A lysine projecting from a helix of the target, an RloB domain-containing protein, lay between acidic side chains of the starting binder, an antibody Fv. All structures and outcomes described here were predicted by computation, and none was measured.

Target sequence: MKPIFFVFCEGKTEEAYSNFLKQKYGIPIKIKTKIIGQEISGKIIANHKREIQKGNYSKDDKVFLMYDIDSAEILSRLQNIPEAIILASNPCVELWFLLHYRDQNAHITSSQCTRELKGVNPQYEKGALNRTLEAALNSGQTDAAERAKNKAEYSNPSSTVYKLIDELEKVKK

Starting Fv: VH: QVQLVQSGAEVRKPGASVKVSCKASGDTFRTKGYSWVRQAPGQGLEWMGGIVPVSGIANYAQAFQGRVTITANESTSTAYMELSSLRSEDTAIYYCARGEQNPLLLIYWGAGTLVTVSS VL: DIQMTQSPSTLSASIGDRVTITCRASEGIDIFLAWYQQKPGKAPKLLIYKADTLQSGAPSRFSGSGSGTDFTLTISSLQPDDFATYYCQQALDLPATFGGGTKLEIK

Folding the sequences together gives this model.
């Protein structure tokens, strides 16, 4: 009764957030980064999963794809990967972080998301989670998930990253 | 309950085009995968292509690239397949099918649309 | 593209027989293999997915096995309703591809 959560992502920011959740929940999360969204496929994910498992298959393991969907082509590729839970942020993962501080309903660009996030967290840098961001990610998690669930899935703005939290909460018990 | 209702049988001459519709009901349309699969008389199944409406990006099997256009209309919950430059070999039953989590896993099927191409 | 080779193409069997149909992928597809049943004049019907998981409503005499490249569909005791054509299909990667089919006929 110990499923492994495989989180596939492209960049350091997603990796840092996944590590934060790993430490927060104390659950086995295996993170594979540098999987480029414009090249991702079912074959690529299956190959990487096989390498991590070293040939040991389990149907209870979960696969998560944490990506910015800054183009329809990336979303399409993610959607065609079997048995994967898509953790997509439109325009970017910084939107997901921003939702921990406040709601966002109007269309917003990636650069605007980063600027707005720095407005509420001046120490923010891509690729790392500073202590005040980690505090907001803890205290604002329920509000962020509720805000995200009220968005049209995959539209700008939206994030489905809350689905990872939903799965972590189920296993935590 | 999920239903896929396809448009009726079509007869066309070589060189023409045909557009087949697939109206979905009973579940969310926008985020599910819709595939088109054809079957010529006495032959096996052939995946032509598919779309997930929210992305608007269709994917095609190489054999149909350039001749097939797959689209979706969210306001009517309808997927379409248009095949151009028809040949007699295109005489077949054309199925629409829907996945669930995996768009390539074809859980729900329409009844099929017979397209006959004859001179 | 991942090619699916299915055998045999035709199989004659009697009611009560144990029947095995095989499917081979040209490259590894993990467990992402589906089996469909098709009766004349009808659309295909999903029978098994993820190699060994029985679709809701499918009879328990059907079972599937395999991973990687080699897969089997087994009918433990053939019933009259099982005479149909069976297709395997890889559901791992675009484009989706089907095996050539196995027509199961009454002996």
């Amino acid at each position: 009764m110990k499923p492994i959560f495989f989180v596939f992502c492209e960049g350091k920011t997603e990796e840092a957030y996944s590590n934060f959740l790993k430490q927060k929940y104390g659950i086995p999360i295996k993170i594979k980064t540098k999987i480029i969204g414009q090249e991702i496929s079912g074959k690529i994910i299956a190959n990487h999963k096989r390498e991590i498992q070293k040939g040991n298959y389990s149907k209870d393991d979960k696969v998560f794809l944490m990506y910015d969907i800054d183009s329809a082509e990336i979303l399409s590729r993610l959607q065609n990967i079997p048995e994967a839970i898509i953790l997509a942020s439109n325009p970017c993962v910084e939107l997901w972080f921003l939702l921990h501080y406040r709601d966002q309903n109007a269309h917003i660009t990636s650069s605007q998301c980063t600027r707005e996030l720095k407005g509420v967290n001046p120490q923010y840098e891509k690729g790392a989670l500073n202590r005040t961001l980690e505090a907001a990610l803890n205290s604002g998690q329920t509000d962020a998930a509720e805000r995200a669930k009220n968005k049209a899935e995959y539209s700008n703005p939206s994030s489905t990253v809350y689905k990872l939290i939903d799965e972590l909460e189920k296993v935590k018990k | 309950q999920v239903q896929l209702v396809q448009s009726g049988a079509e007869v066309r001459k070589p060189g023409a085009s045909v557009k087949v519709s697939c109206k979905a009901s009973g579940d969310t349309f926008r985020t599910k995968g819709y595939s088109w699969v054809r079957q010529a008389p006495g032959q096996g199944l052939e995946w032509m292509g598919g779309i997930v409406p929210v992305s608007g990006i269709a994917n095609y099997a190489q054999a149909f690239q350039g001749r097939v256009t797959i689209t979706a209309n969210e306001s009517t919950s309808t997927a379409y397949m248009e095949l151009s430059s028809l040949r007699s070999e295109d005489t077949a039953i054309y199925y629409c099918a829907r996945g669930e989590q995996n768009p390539l896993l074809l859980i729900y099927w329409g009844a099929g649309t017979l397209v006959t191409v004859s001179s | 593209d991942i090619q699916m080779t299915q055998s045999p193409s035709t199989l004659s069997a009697s009611i009560g027989d144990r029947v095995t149909i095989t499917c081979r992928a040209s490259e590894g597809i993990d467990i992402f293999l589906a089996w469909y049943q098709q009766k004349p004049g009808k659309a295909p019907k999903l029978l098994i997915y993820k190699a060994d998981t029985l679709q809701s409503g499918a009879p328990s005499r059907f079972s599937g096995s395999g991973s990687g490249t080699d897969f089997t569909l087994t009918i433990s005791s053939l019933q009259p309703d099982d005479f149909a054509t069976y297709y395997c299909q890889q559901a791992l990667d675009l484009p989706a591809t089907f095996g050539g089919g196995t027509k199961l006929e009454i002996k």

The prefixes H: and L: mark the binder's heavy and light chains, target residues have no prefix, and numbering is sequential along each chain. That lysine was K43, paired with L:E27 and L:D93. The light chain also reached Y57, K59, P82 and E83, while the heavy chain covered the helix from A72 to N80 and the loop around Y154.

Round 1 put proline into CDR-L3. Under L:D93→P, predicted affinity fell sharply. The aspartate had lain against K43, formed a salt bridge with it and hydrogen-bonded to the backbone of G42. Proline can make neither polar interaction with its side chain and also restricts the loop. Either effect could have mattered, but the variant could not be placed reliably on the target, and the starting design remained the current lead.

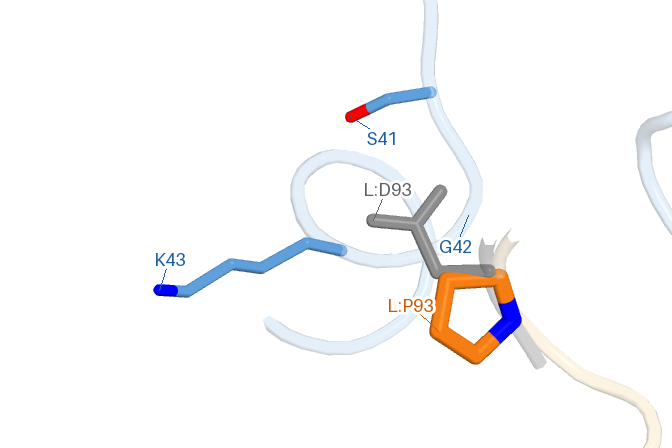
L:D93→P beside S41, G42 and K43, with the old side chain gray, the new one orange and target residues blue. Dashes in these pictures mark polar contacts in a single prediction; the text goes by what most predictions agree on, which may be fewer bonds.

Round 2 changed CDR-H3. Following H:Q101→K and H:P103→V, the modelled complex was more stable. The proline had rested on Q79 and N80, whereas the valine made a backbone hydrogen bond to N80. Position H:101 only grazed the target, first at E83 and then at Q79 and A84. Meanwhile H:N102 moved from P82 to N80, and L:L92 left P82. Removing proline frees a backbone NH, a plausible source of the gain, although neither substitution was tested alone. Both were carried forward.

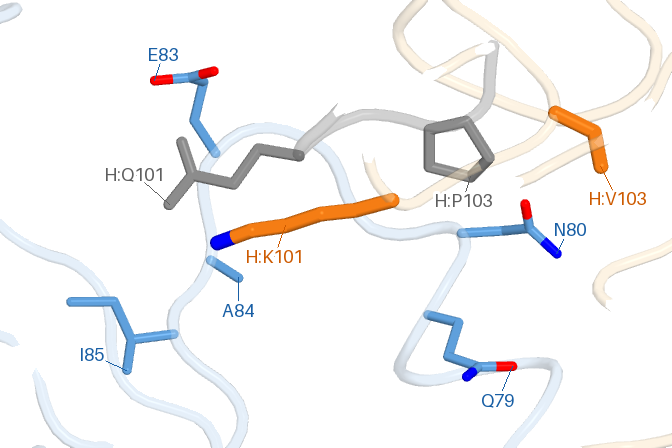
H:Q101→K and H:P103→V with Q79, N80, E83, A84 and I85.

Consider round 3, which combined H:I57→L with L:F32→M. The pair hurt predicted binding badly and was dropped. In CDR-H2, leucine kept the isoleucine's contacts with A72 and E73 but lost S76. In CDR-L1, methionine covered P82 and E83 as phenylalanine had. Elsewhere H:L104 settled against P82, and H:R30 lost its hydrogen bond to the E153 backbone. These modest shifts did not readily explain so large a fall, and neither substitution could be singled out.

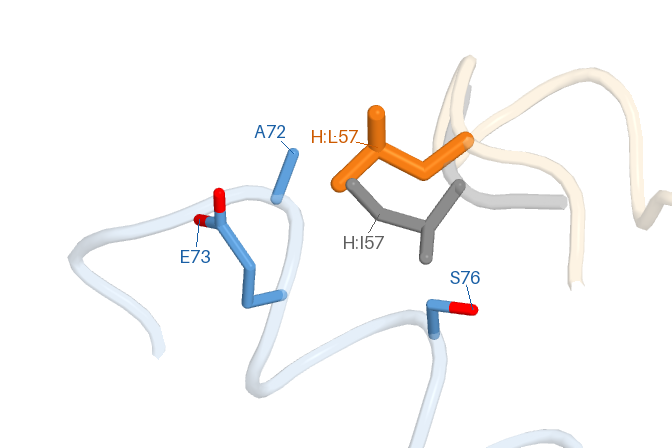
H:I57→L with A72, E73 and S76.

In round 4, L:I31→W appeared to boost computed binding. Isoleucine at this CDR-L1 position had contacted only K59. Tryptophan spread across Y57, S58 and K59 and hydrogen-bonded to E83, suggesting that the loop suited a broad ring. L:D30 gained a salt bridge to K49 and a hydrogen bond to Y57, and L:E27 settled against K43. The H:R30 bond to E153 disappeared again, so its loss was not necessarily damaging. The tryptophan joined the current lead.

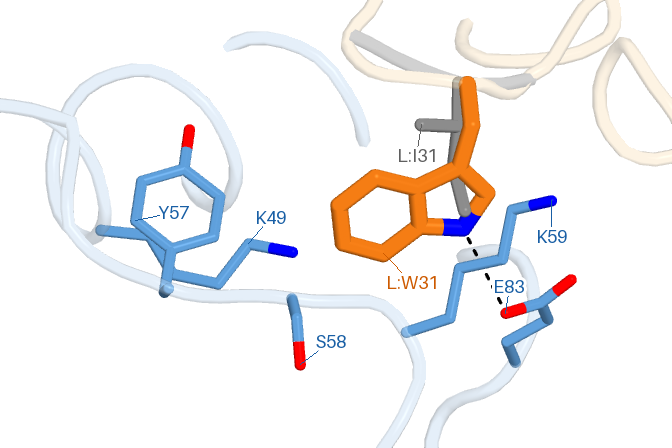
L:I31→W with K49, Y57, S58, K59 and E83.

Round 5 placed L:D93→Y on the binder, and predicted binding went down against the current lead. Tyrosine still leaned on K43 but gave up the aspartate's hydrogen bonds to the G42 and K43 backbone. The heavy chain lost contacts at S76 and N80 while regaining others from E153 to S155. Together with the proline result, this suggested a preference for a small, acidic hydrogen-bond acceptor beside the lysine. Aspartate stayed.

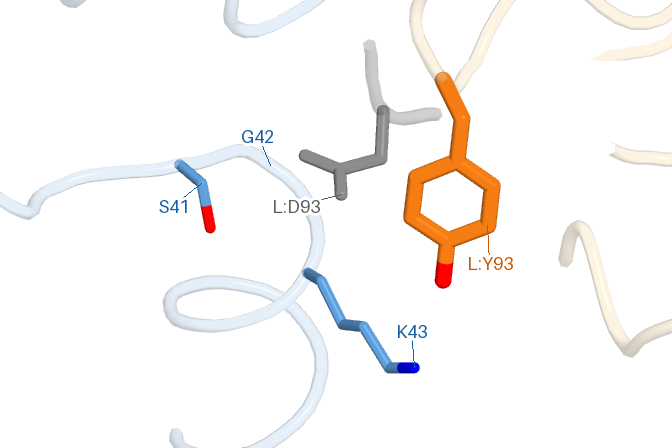
L:D93→Y with S41, G42 and K43.

In the H:V52→Q variant of round 6, the binder's modelled hold on the target was stronger. Glutamine preserved the valine's packing against Q79 and added a hydrogen bond from CDR-H2 to N80. An amide probably suited these neighbors because they carry amides themselves. H:R30 also bonded to E153 and S155, and the H:T31 backbone to Q79, although L:D30 lost its bridge to K49 and L:D93 its bond to the K43 backbone. This variant became the current lead.

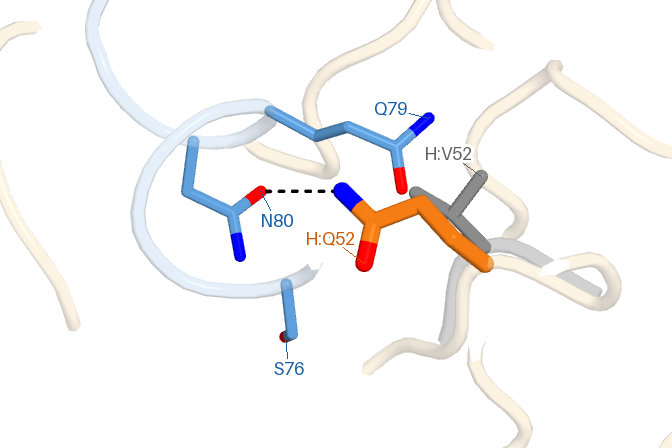
H:V52→Q with S76, Q79 and N80.

Round 7 revisited that position. Under H:Q52→H, predicted affinity held steady. Histidine stayed against Q79 and exchanged the bond to N80 for packing and a hydrogen bond at S76, while H:S55 left S76 and L:L94 left N80. A polar side chain could apparently use either partner on this helix. Glutamine was retained.

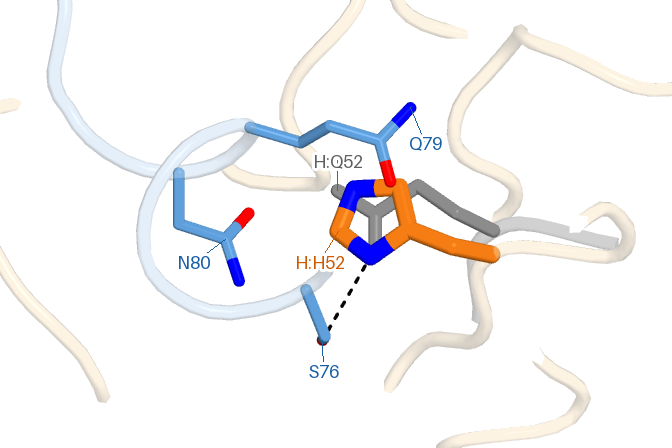
H:Q52→H with S76, Q79 and N80.

Following L:F32→S in round 8, the computed complex was about equally stable. The phenyl ring had covered P82 and E83, whereas serine only brushed P82. L:D52 drew against K59, and hydrogen bonds from L:K50 to K59 and from L:D93 to G42 were lost. The ring thus seemed dispensable, and the G42 bond alone was unlikely to explain the value of L:D93. The current lead stood.

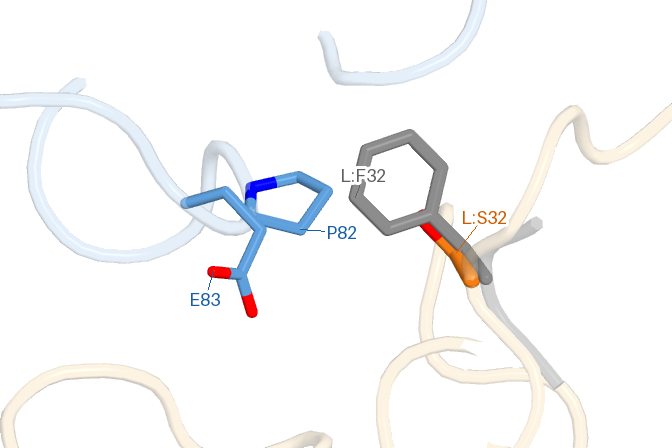
L:F32→S with P82 and E83.

Take round 9, which paired H:T31→S with H:N59→K. Together they left predicted binding about the same, and neither was kept. The asparagine had only skimmed S76 and N80, while lysine formed a salt bridge with E73 but approached the like-charged R77. In CDR-H1, serine lost the threonine's contact with Y154 and its backbone bond to Q79. H:R30 and H:V54 also released the loop around Y154, and H:K101 met Q79. Gains and losses may have cancelled.

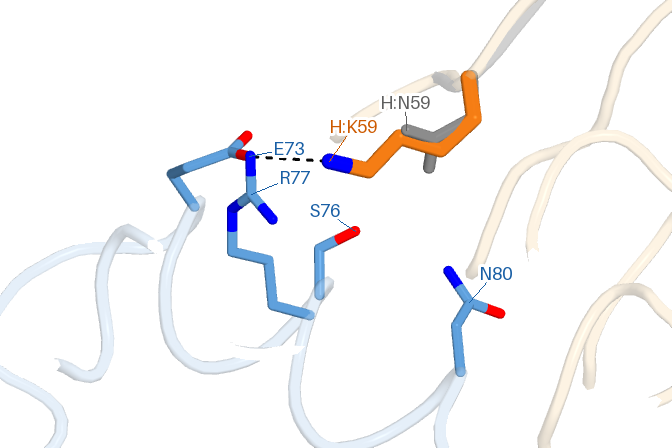
H:N59→K with E73, S76, R77 and N80.

In round 10, L:I29→L appeared neutral for modelled binding and was set aside. Isoleucine in CDR-L1 had scarcely reached R50, and leucine made no lasting contact, as might be expected of a peripheral position. L:D30 recovered its salt bridge to K49 without evident benefit.

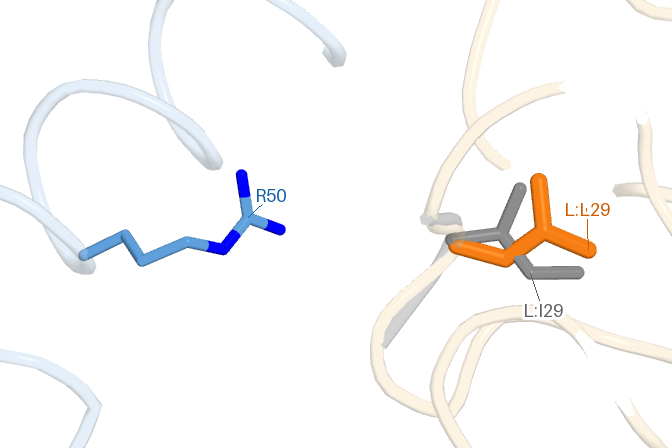
L:I29→L with R50.

Round 11 brought H:L104→V, and predicted binding was flat against the current lead. The CDR-H3 leucine had only grazed N80, so there was probably little to lose when the shorter valine fell out of contact. H:Q52 gained a hydrogen bond to S76 as H:S55 withdrew from it. Leucine stayed.

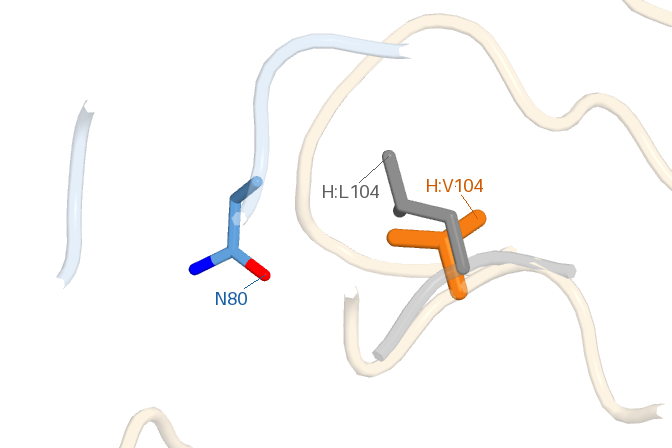
H:L104→V with N80.

In the H:I57→Y variant of round 12, the binder's computed hold was essentially unchanged. Tyrosine covered A72, E73 and S76 just as isoleucine had, so its extra bulk seemed tolerated but unproductive. H:Q52 again bonded to S76 as H:S55 left it, and H:K101 rested on Q79. The substitution was not adopted.

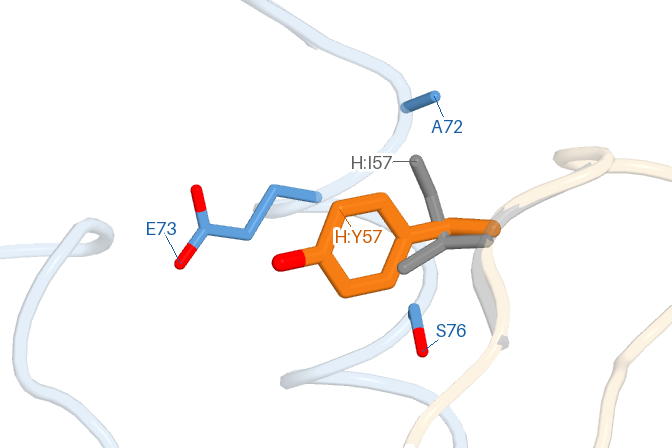
H:I57→Y with A72, E73 and S76.

Under L:F32→V in round 13, predicted affinity stayed level. Valine held on to P82 but no longer reached E83. Like serine, it suggested that this position did not need an aromatic ring, although phenylalanine remained in the current lead.

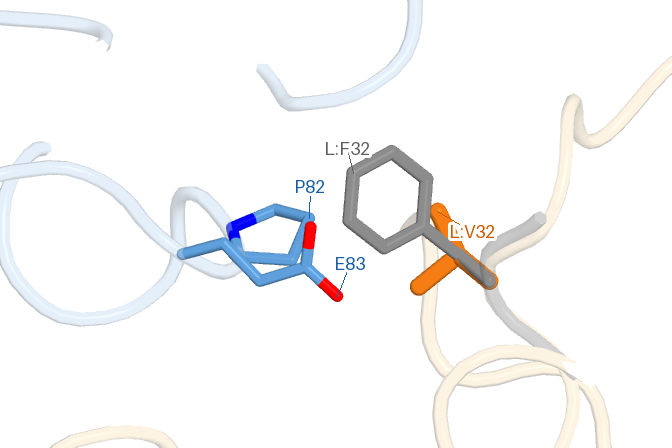
L:F32→V with P82 and E83.

Following L:L92→F in round 14, the modelled complex was about as stable as before. The larger CDR-L3 side chain kept the leucine's contacts with G42 and K43 and extended to A46. Covering a small alanine apparently added little, and leucine was retained.

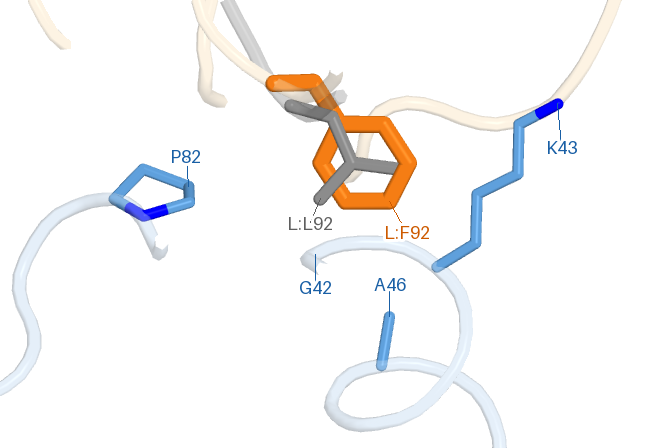
L:L92→F with G42, K43, A46 and P82.

Consider round 15, with H:N59→L and L:L92→R. The pair made no clear difference to predicted binding and was not kept. Leucine at H:59 skimmed S76 and N80 as asparagine had. Arginine at L:92 lay against G42 and K43, perhaps using its aliphatic stem much like the leucine it replaced. L:D93 gained packing at G42 and a bond to the K43 backbone, while the framework residue L:I2 lost contact with K43.

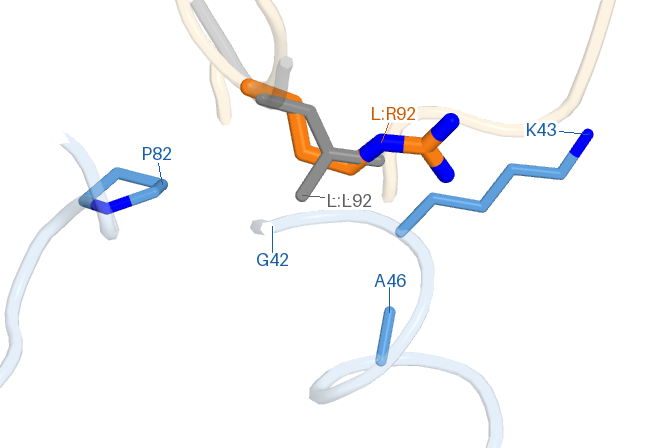
L:L92→R with G42, K43, A46 and P82.

The best design overall came from round 6 and carried H:V52→Q, H:Q101→K, H:P103→V and L:I31→W. Its predicted binding was far better than that of the starting Fv, and its interface was modelled with confidence.

Final Fv: VH: QVQLVQSGAEVRKPGASVKVSCKASGDTFRTKGYSWVRQAPGQGLEWMGGIQPVSGIANYAQAFQGRVTITANESTSTAYMELSSLRSEDTAIYYCARGEKNVLLLIYWGAGTLVTVSS VL: DIQMTQSPSTLSASIGDRVTITCRASEGIDWFLAWYQQKPGKAPKLLIYKADTLQSGAPSRFSGSGSGTDFTLTISSLQPDDFATYYCQQALDLPATFGGGTKLEIK

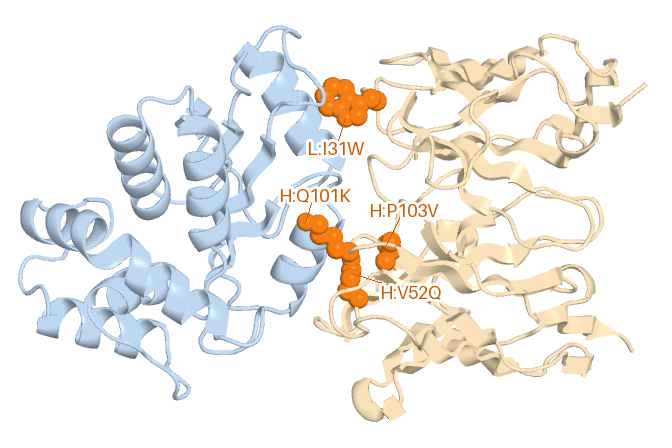
The whole final complex, with the target pale blue, the binder pale orange and the side chains that differ from the start as orange spheres.

On the heavy chain, the predictions favored hydrogen-bonding partners for the helix bearing S76, Q79 and N80. That meant glutamine or histidine at H:52, and lysine at H:101 together with valine at H:103. In the final model H:K101 bonded to the A84 backbone and the H:V103 backbone to N80. Isoleucine or tyrosine at H:57 covered A72, E73 and S76, while H:R30, H:T31 and H:V54 held the loop around Y154.

On the light chain, they favored tryptophan at L:31 across Y57 to K59, and aspartate at L:93 beside G42 and K43. Positions L:32 and L:92 accepted varied side chains, and conservative changes at the peripheral L:29 and H:104 brought nothing. The predictions argued against proline or tyrosine at L:93, and against combining leucine at H:57 with methionine at L:32.